# Minibinder mutants against the Bacillota arginine regulator

The target is the arginine regulator from Bacillota, possibly a single domain of it.

Target sequence: MSNLEKSLRHEVILDIIESKCICKQEELIIELKECGINVTQATLSRDLHEMNIIRKSFENHEHRYIVTKEDKFIKKFKNIFKSSVRSISMQEYFISVNTLDGMASLIGEFIDRLGDGRIAGTVAKKNHILVLCRSVNATQQIFKELDSLRV

Starting binder: NNEEDKNLTSEEKIRLARILKPLAQKAKERLKAPGAQPMSMDRIGGMYEVYLMLKNLAPPNDKELQSILSEIGEILNEILELNKKIEKAQQ

Predicted starting complex, target first:
């Protein structure tokens, strides 16, 4: 099974259920087909289960699919970091991260949203991120952690 | 799995890119609408993940695929910037 095809299908499912009131799997299959994605009901059922999507009853007697709250932030950060970082280095209080063009802002935003108390902040330009850490020891710890994501 | 991704033909990769592009464009238009609410970073990150998978599988000499991916990358960067502005305006 192709991870790329599955990942794309999941993103399209999320868009459809956020954009439209979808009450039945048959409706979702039709919407997916209109986007160029053909799936069986069995595959879709497995997708919805994996994505923690449930069918919820609302006061107006509507039933529709919603995503239950689950934080996948860390997994996405790790995957994106691994796929887009070219090199990483450190000096004193700073970690320098070089990325593929256009990726620095996203990676910087993910790092800021970690809420790690050892990090004072980030500055990002097109393909470079500078991470300011609160101590030399914190810098060494954060560097090792970030560098470990690259393997 | 990642090994099956490497077996995708150029035509299949282009087809997948042409599904991703309107998905990203729709998200951008939603964020441009008056009163737009911010997107979660999980949703923005998810689209970037698919983009990166395609980009890592795209041969440098496949001009059609590279052109589509360049457009998608620009759209995704615009989404990130729009989203940051909306979040700042709500703080």
């Amino acid at each position: 099974m192709s991870n790329l095809e599955k990942s794309l299908r999941h993103e399209v499912i999320l868009d459809i259920i956020e954009s439209k009131c979808i009450c039945k799997q048959e409706e979702l299959i039709i919407e997916l087909k209109e986007c160029g994605i053909n799936v069986t009901q069995a595959t879709l059922s497995r997708d919805l289960h994996e994505m923690n999507i449930i069918r919820k009853s609302f006061e107006n007697h509507e039933h529709r699919y919603i995503v239950t709250k689950e934080d996948k932030f860390i997994k996405k950060f790790k995957n994106i970091f691994k796929s887009s970082v070219r090199s990483i280095s450190m000096q004193e209080y700073f970690i320098s991260v070089n990325t593929l063009d256009g990726m620095a802002s996203l990676i910087g935003e993910f790092i800021d949203r970690l809420g790690d108390g050892r990090i004072a902040g980030t500055v990002a330009k097109k393909n470079h991120i500078l991470v300011l850490c609160r101590s030399v020891n914190a810098t060494q710890q954060i560097f090792k952690e970030l560098d470990s994501l690259r393997v | 799995n990642n090994e099956e991704d490497k077996n995708l033909t150029s035509e299949e990769k282009i087809r997948l890119a042409r599904i991703l592009k309107p998905l990203a464009q729709k998200a951008k238009e939603r964020l441009k609408a008056p009163g737009a609410q911010p997107m979660s970073m999980d949703r923005i990150g998810g689209m970037y993940e698919v983009y990166l998978m395609l980009k890592n599988l795209a041969p440098p000499n496949d001009k059609e695929l590279q052109s589509i991916l360049s457009e998608i990358g620009e759209i995704l960067n615009e989404i990130l910037e729009l989203n940051k502005k909306i979040e700042k305006a709500q703080q």

All structures and binding effects described here are computed, and none is measured.

## Leucine 8 to lysine

With binder leucine 8 changed to lysine, predicted binding appears essentially unaffected. Leu8, in a loop, only grazes target Ser2, Leu4 and Glu5. Lysine rests against Leu4 and forms a salt bridge with Glu5, but this brings no clear benefit, perhaps because water competes for both charges. The starting design remains the parent.

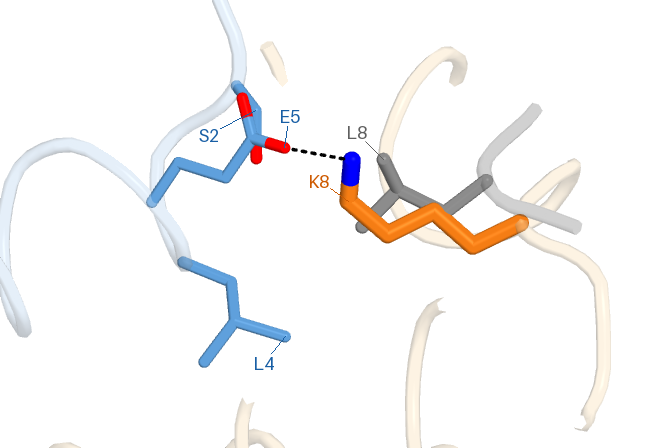
Leucine 8 to lysine beside target Ser2, Leu4 and Glu5, with the old side chain gray, the new one orange and target residues blue. Each close-up shows one of several predicted models, with close polar atoms joined by dashes; the text follows the consensus of the predictions, so the two can differ.

## Leucine 8 to lysine and tyrosine 48 to phenylalanine

Per the model, swapping leucine 8 to lysine and tyrosine 48 to phenylalanine strengthens binding. Lys8 again pairs with target Glu5. In helix 3, Phe48 lies against target Met103 and Leu106, as tyrosine does. Since the lysine alone makes little difference, the gain probably comes from removing a hydroxyl that is poorly suited to this hydrophobic patch. Both swaps enter the parent.

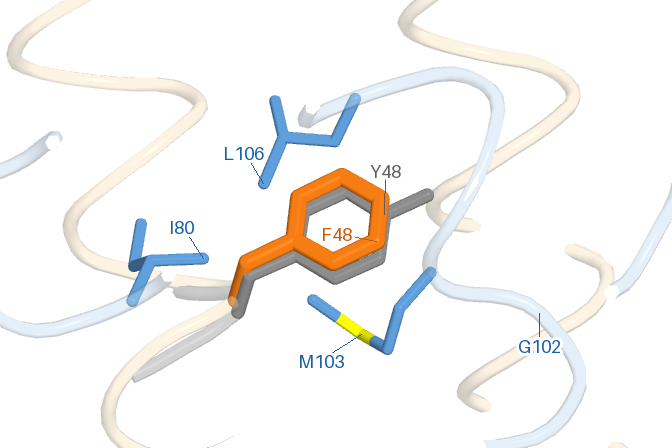
Tyrosine 48 to phenylalanine, with target Ile80, Gly102, Met103 and Leu106.

## Lysine 26 to glutamate and leucine 80 to phenylalanine

For lysine 26 to glutamate with leucine 80 to phenylalanine, the prediction is that binding deteriorates sharply. In the parent, Lys26 in helix 2 forms a salt bridge with target Asp15 and a hydrogen bond with Ser19, while Leu80 in helix 4 contacts target Ser105, Leu106 and Glu109. The mutant cannot be placed reliably on the target. Glutamate may repel Asp15 and phenylalanine may be too bulky, but their effects cannot be separated. Neither is kept.

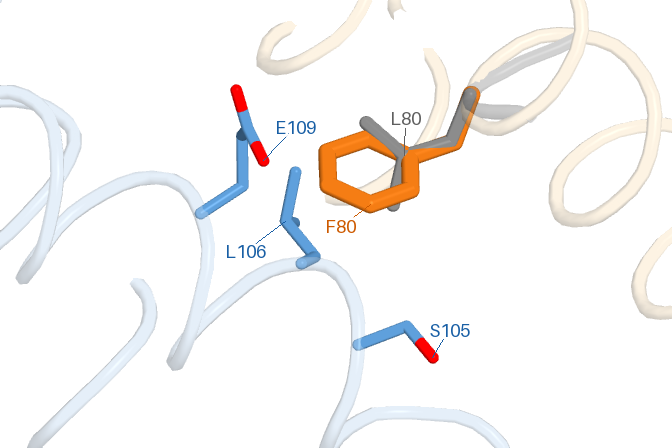
Leucine 80 to phenylalanine, with the mutant superimposed on the parent's pose beside target Ser105, Leu106 and Glu109.

## Asparagine 61 to aspartate

Asparagine 61 to aspartate has no appreciable consequence for predicted complex formation. Neither side chain makes lasting contact with the target from this binder loop, so the added charge presumably has little to act on. The parent is unchanged.

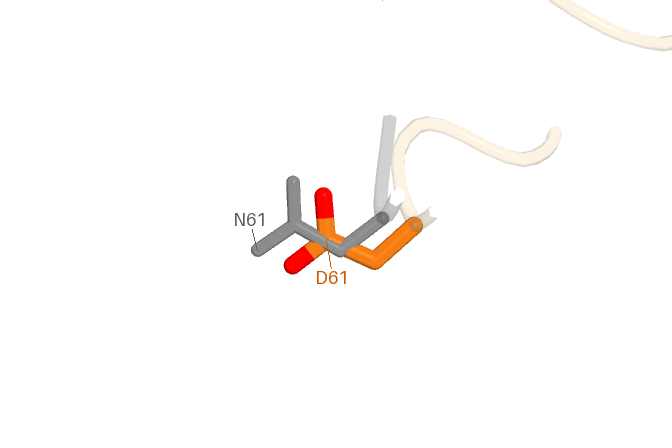
Asparagine 61 to aspartate, with no target residue near enough to draw.

## Glycine 73 to leucine

In the presence of glycine 73 to leucine, modelled binding appears enhanced. Gly73, in helix 4, has no persistent target contact, whereas leucine reaches target Gly102. A target glycine leaves its backbone exposed for a nonpolar side chain to cover, and leucine may also stabilize the binder helix. Elsewhere, binder Glu49 gains a hydrogen bond to target Asn79. This mutant becomes the parent.

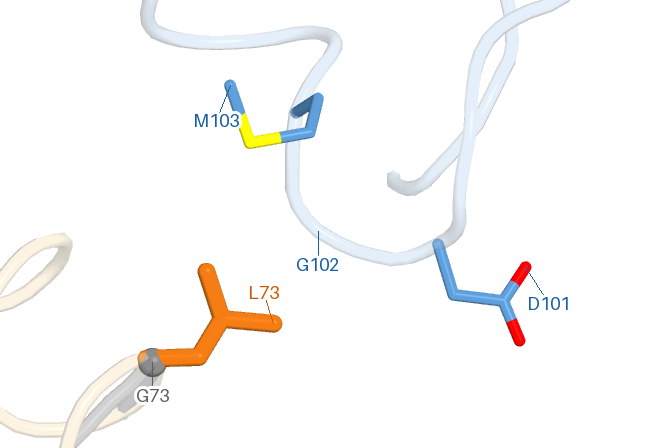
Glycine 73 to leucine, with target Asp101, Gly102 and Met103.

## Methionine 53 to glutamine and asparagine 77 to glutamine

Computed binding after methionine 53 to glutamine and asparagine 77 to glutamine falls below that of the parent. Met53, in helix 3, lies against target Asn3, Leu4 and Ser7. Glutamine gives up Asn3 but hydrogen-bonds to Ser7 and the Leu4 backbone. In helix 4, Gln77 preserves the hydrogen bond from Asn77 to the backbone of target Gly102. The new polar contacts may not repay the lost hydrophobic packing, although the longer residue at 77 could also contribute. Both swaps are dropped.

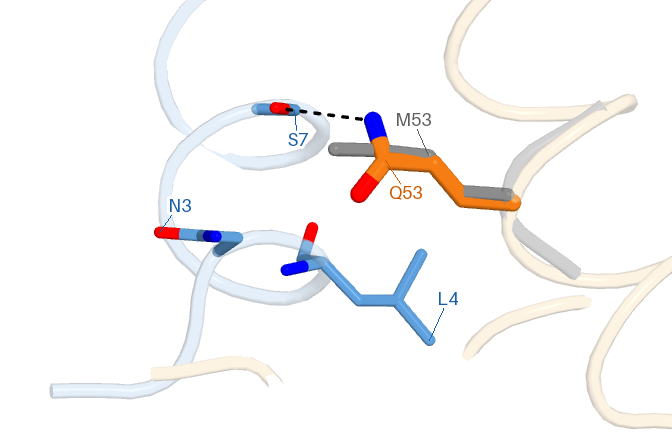
Methionine 53 to glutamine, with target Asn3, Leu4 and Ser7.

## Phenylalanine 48 to asparagine and leucine 57 to arginine

The prediction for phenylalanine 48 to asparagine with leucine 57 to arginine is that binding deteriorates. Asn48 still touches target Leu106 but loses Met103, plausibly because it is small and polar. Arg57, in helix 3, only brushes target Leu4, as leucine does. Hydrogen bonds from the binder's N-terminus to target Met1, Ser2 and Asn3 also disappear. Either swap could be responsible, and the parent stands.

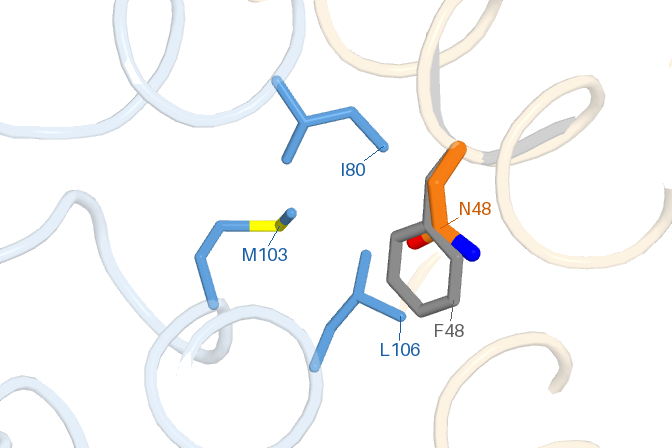
Phenylalanine 48 to asparagine, with target Ile80, Met103 and Leu106.

## Leucine 57 to proline

Leucine 57 to proline brings a predicted loss in complex formation. The faint contact with target Leu4 vanishes, and the same N-terminal hydrogen bonds are lost. Because both arginine and proline at 57 accompany that change, leucine may help position this end of the binder. Proline may additionally distort helix 3. The swap is discarded.

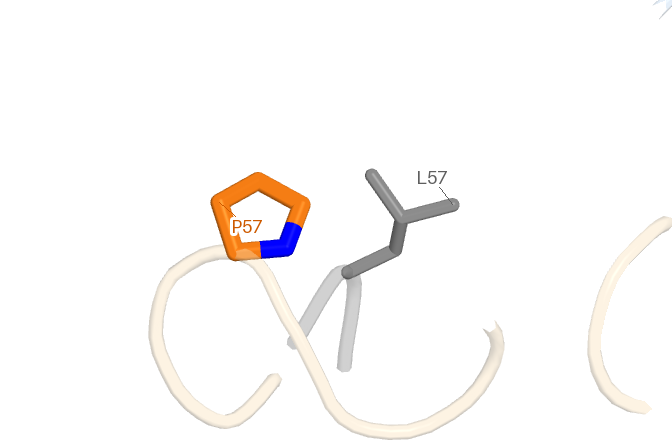
Leucine 57 to proline, with the parent superimposed on the new pose and no target residue within drawing range.

## Lysine 26 to arginine and asparagine 56 to glutamate

With lysine 26 to arginine and asparagine 56 to glutamate, predicted binding appears about the same. Arg26 retains the salt bridge to target Asp15 but not the hydrogen bond to Ser19, suggesting that positive charge matters most here. Asn56, in helix 3, only skims target Ser83 and Leu100, and glutamate makes no stable contact. The parent is retained.

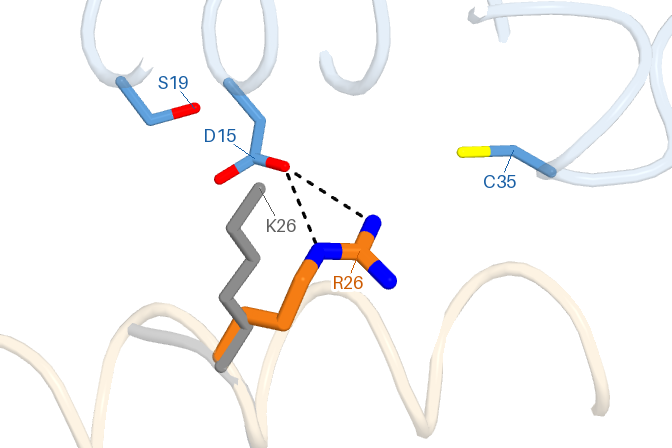
Lysine 26 to arginine, with target Asp15, Ser19 and Cys35.

## Leucine 16 to arginine

Per the model, leucine 16 to arginine weakens binding. Leu16, in helix 2, nestles against target Leu4, Glu5 and Leu8. Arginine keeps contact with those leucines and forms a salt bridge with Glu5, yet the binder's N-terminus loses hydrogen bonds to target Met1, Ser2 and Asn3. A compact hydrophobic side chain seems to suit this site better than a long, charged one. Leu16 stays.

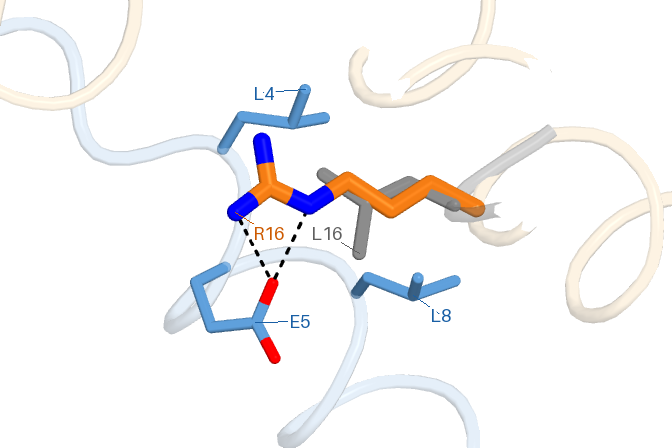
Leucine 16 to arginine, with target Leu4, Glu5 and Leu8.

## Phenylalanine 48 to tryptophan

For phenylalanine 48 to tryptophan, the computed result is poorer binding. Both rings contact target Met103 and Leu106, so the contacts do not explain the decline. The indole may be too large, or its polar NH may be as unwelcome as the tyrosine hydroxyl seems to be. The parent keeps Phe48.

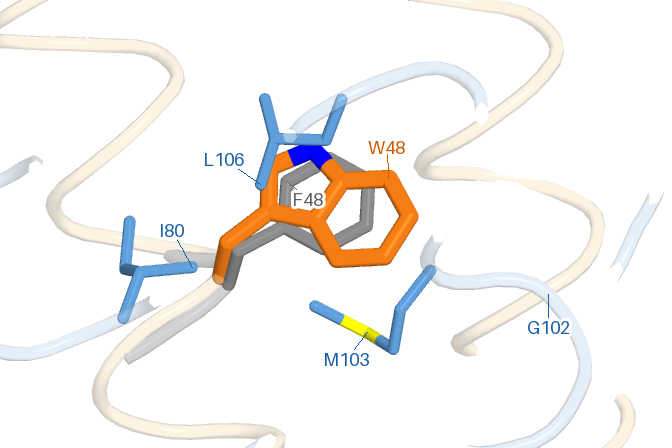
Phenylalanine 48 to tryptophan, with target Ile80, Gly102, Met103 and Leu106.

## Glycine 45 to asparagine

Glycine 45 to asparagine causes a large predicted loss in complex formation. Gly45, in helix 3, lies just within reach of target Lys76, Ile80 and Phe110. Asparagine presses against all of them, while binder Met41 loses target Phe110 and binder Asp42 changes its hydrogen bonding. The amide probably crowds a tight, largely nonpolar space, displacing its neighbors. It is not carried forward.

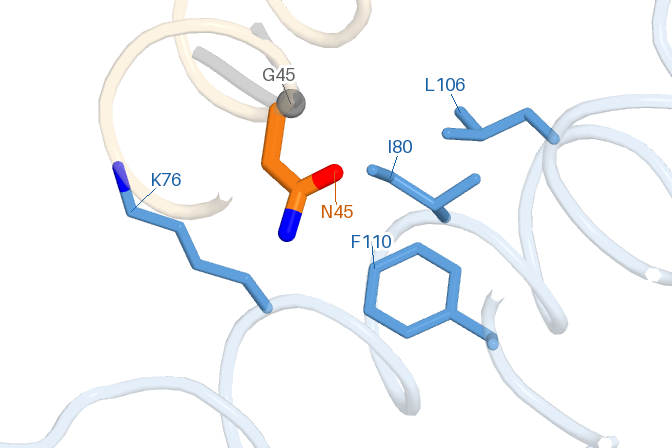
Glycine 45 to asparagine, with target Lys76, Ile80, Leu106 and Phe110.

## Phenylalanine 48 to aspartate

In the presence of phenylalanine 48 to aspartate, modelled binding appears diminished. Like asparagine, aspartate touches target Leu106 but no longer Met103, and it brings a charge to a hydrophobic surface. Taken together, the mutants at 48 suggest a preference for a wholly nonpolar ring of moderate size. The parent is unchanged.

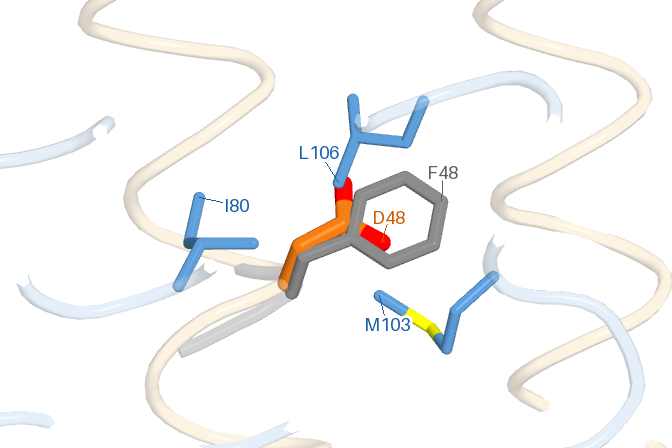
Phenylalanine 48 to aspartate, with target Ile80, Met103 and Leu106.

## Leucine 73 to isoleucine

Computed binding after leucine 73 to isoleucine declines relative to the parent. Both residues sit against target Gly102, leaving no obvious explanation in the contacts. Isoleucine branches closer to the backbone, which may suit the helix or the target surface less well. Leu73 is retained.

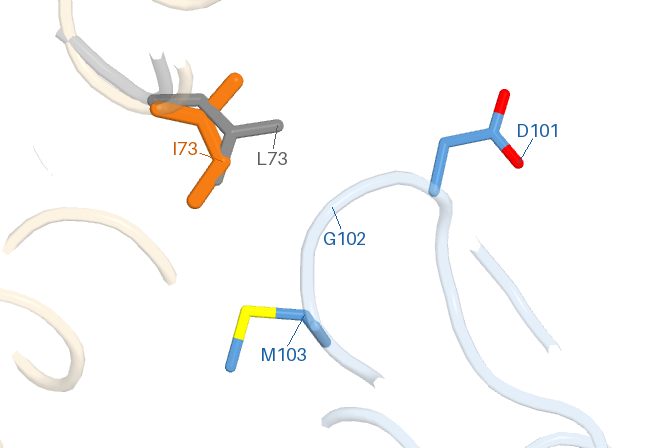
Leucine 73 to isoleucine, with target Asp101, Gly102 and Met103.

## Aspartate 42 to glycine

The prediction for aspartate 42 to glycine is that binding improves. Asp42, in helix 3, contacts target Lys72 and Lys76 and hydrogen-bonds to the backbone of Lys72 and Phe73, but it also sits near the negatively charged target Asp71. Glycine makes only glancing contact with Asp71 and Lys76. Relief of charge repulsion apparently outweighs the lost interactions. This mutant becomes the parent.

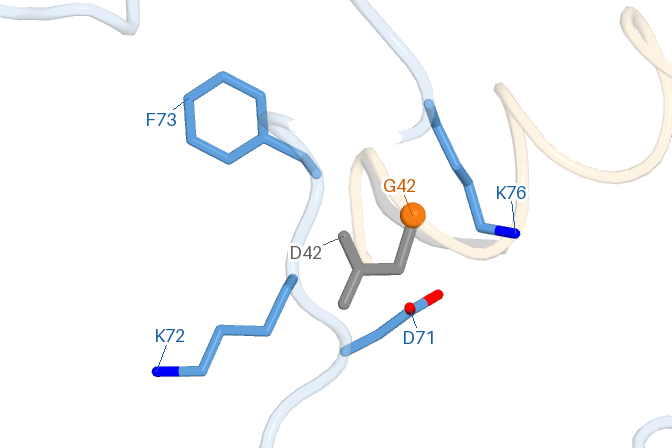
Aspartate 42 to glycine, with target Asp71, Lys72, Phe73 and Lys76.

## Leucine 16 to alanine and leucine 73 to valine

Leucine 16 to alanine with leucine 73 to valine reduces predicted complex formation. Ala16 scarcely reaches target Leu4 and Leu8, and the binder's N-terminal contacts thin out. Val73 still touches target Gly102 but shares the branching of isoleucine. Both swaps remove hydrophobic surface, and either could account for the loss. Neither is adopted.

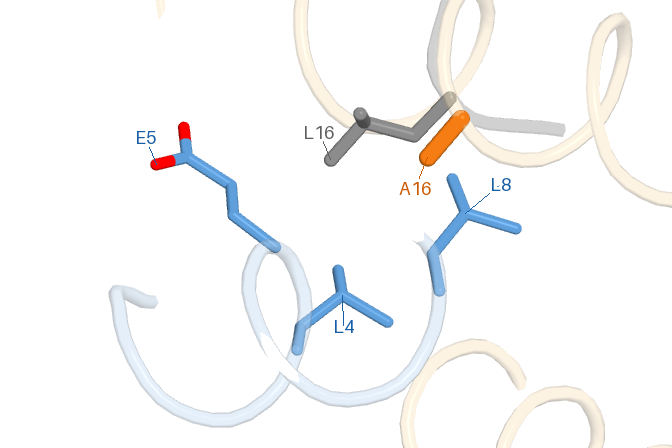
Leucine 16 to alanine, with target Leu4, Glu5 and Leu8.

## Isoleucine 44 to arginine

With isoleucine 44 changed to arginine, predicted binding appears diminished. Ile44, in helix 3, lightly touches target Leu106. Arginine forms a salt bridge with target Glu109, but it also approaches target Arg113, and binder Leu80 loses contact with Glu109. Repulsion and disturbed packing probably outweigh the new ion pair. The parent stands.

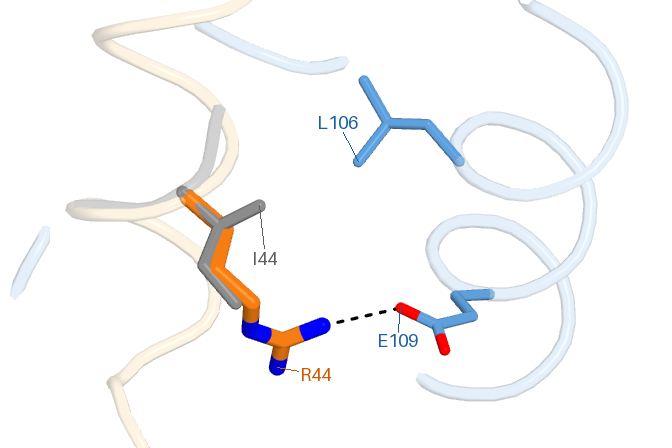
Isoleucine 44 to arginine, with target Leu106 and Glu109.

## Final design

The best design overall carries leucine 8 to lysine, tyrosine 48 to phenylalanine, glycine 73 to leucine and aspartate 42 to glycine. Its interface is modelled with confidence, and its predicted binding is far better than that of the starting design.

Final binder: NNEEDKNKTSEEKIRLARILKPLAQKAKERLKAPGAQPMSMGRIGGMFEVYLMLKNLAPPNDKELQSILSEILEILNEILELNKKIEKAQQ

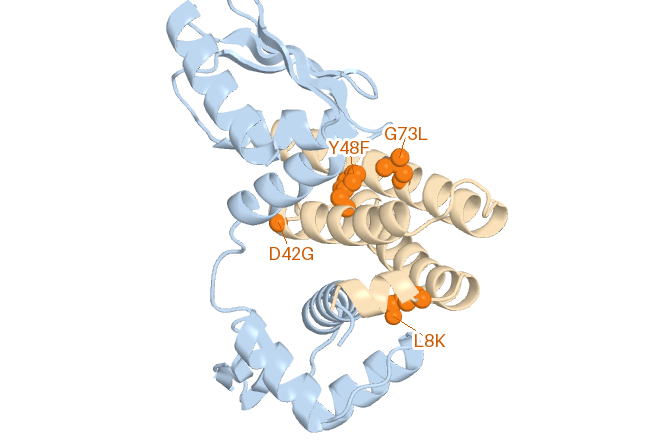
The final complex, with the target pale blue, the binder pale orange and side chains that differ from the start as orange spheres.

## What the target wants from a binder

The predictions favor hydrophobic packing on two target surfaces. Binder Leu16, Ile19, Leu20, Val50, Met53 and Leu54 cover the region around target Leu4 and Leu8, while binder Met41, Phe48, Leu52 and Leu80 cover the region around target Ile80, Met103, Leu106 and Phe110. Among the residues tried, phenylalanine is preferred at 48 and leucine at 16, 57 and 73, the last resting on target Gly102. Glycine is favored at 45, where space seems tight, and at 42, near target Asp71.

Around these surfaces, the modelled interface matches charges. Binder position 26, as lysine or arginine, joins Arg30 in pairing with target Asp15. Binder Arg43 pairs with target Glu11 and Glu18, and binder Glu49 with target Lys76.

The predictions argue against polar or charged residues at the hydrophobic positions, a larger ring at 48, branching near the backbone at 73, proline at 57 and charges placed beside like charges on the target. An added salt bridge or hydrogen bond is not enough on its own, especially when it disturbs nonpolar packing.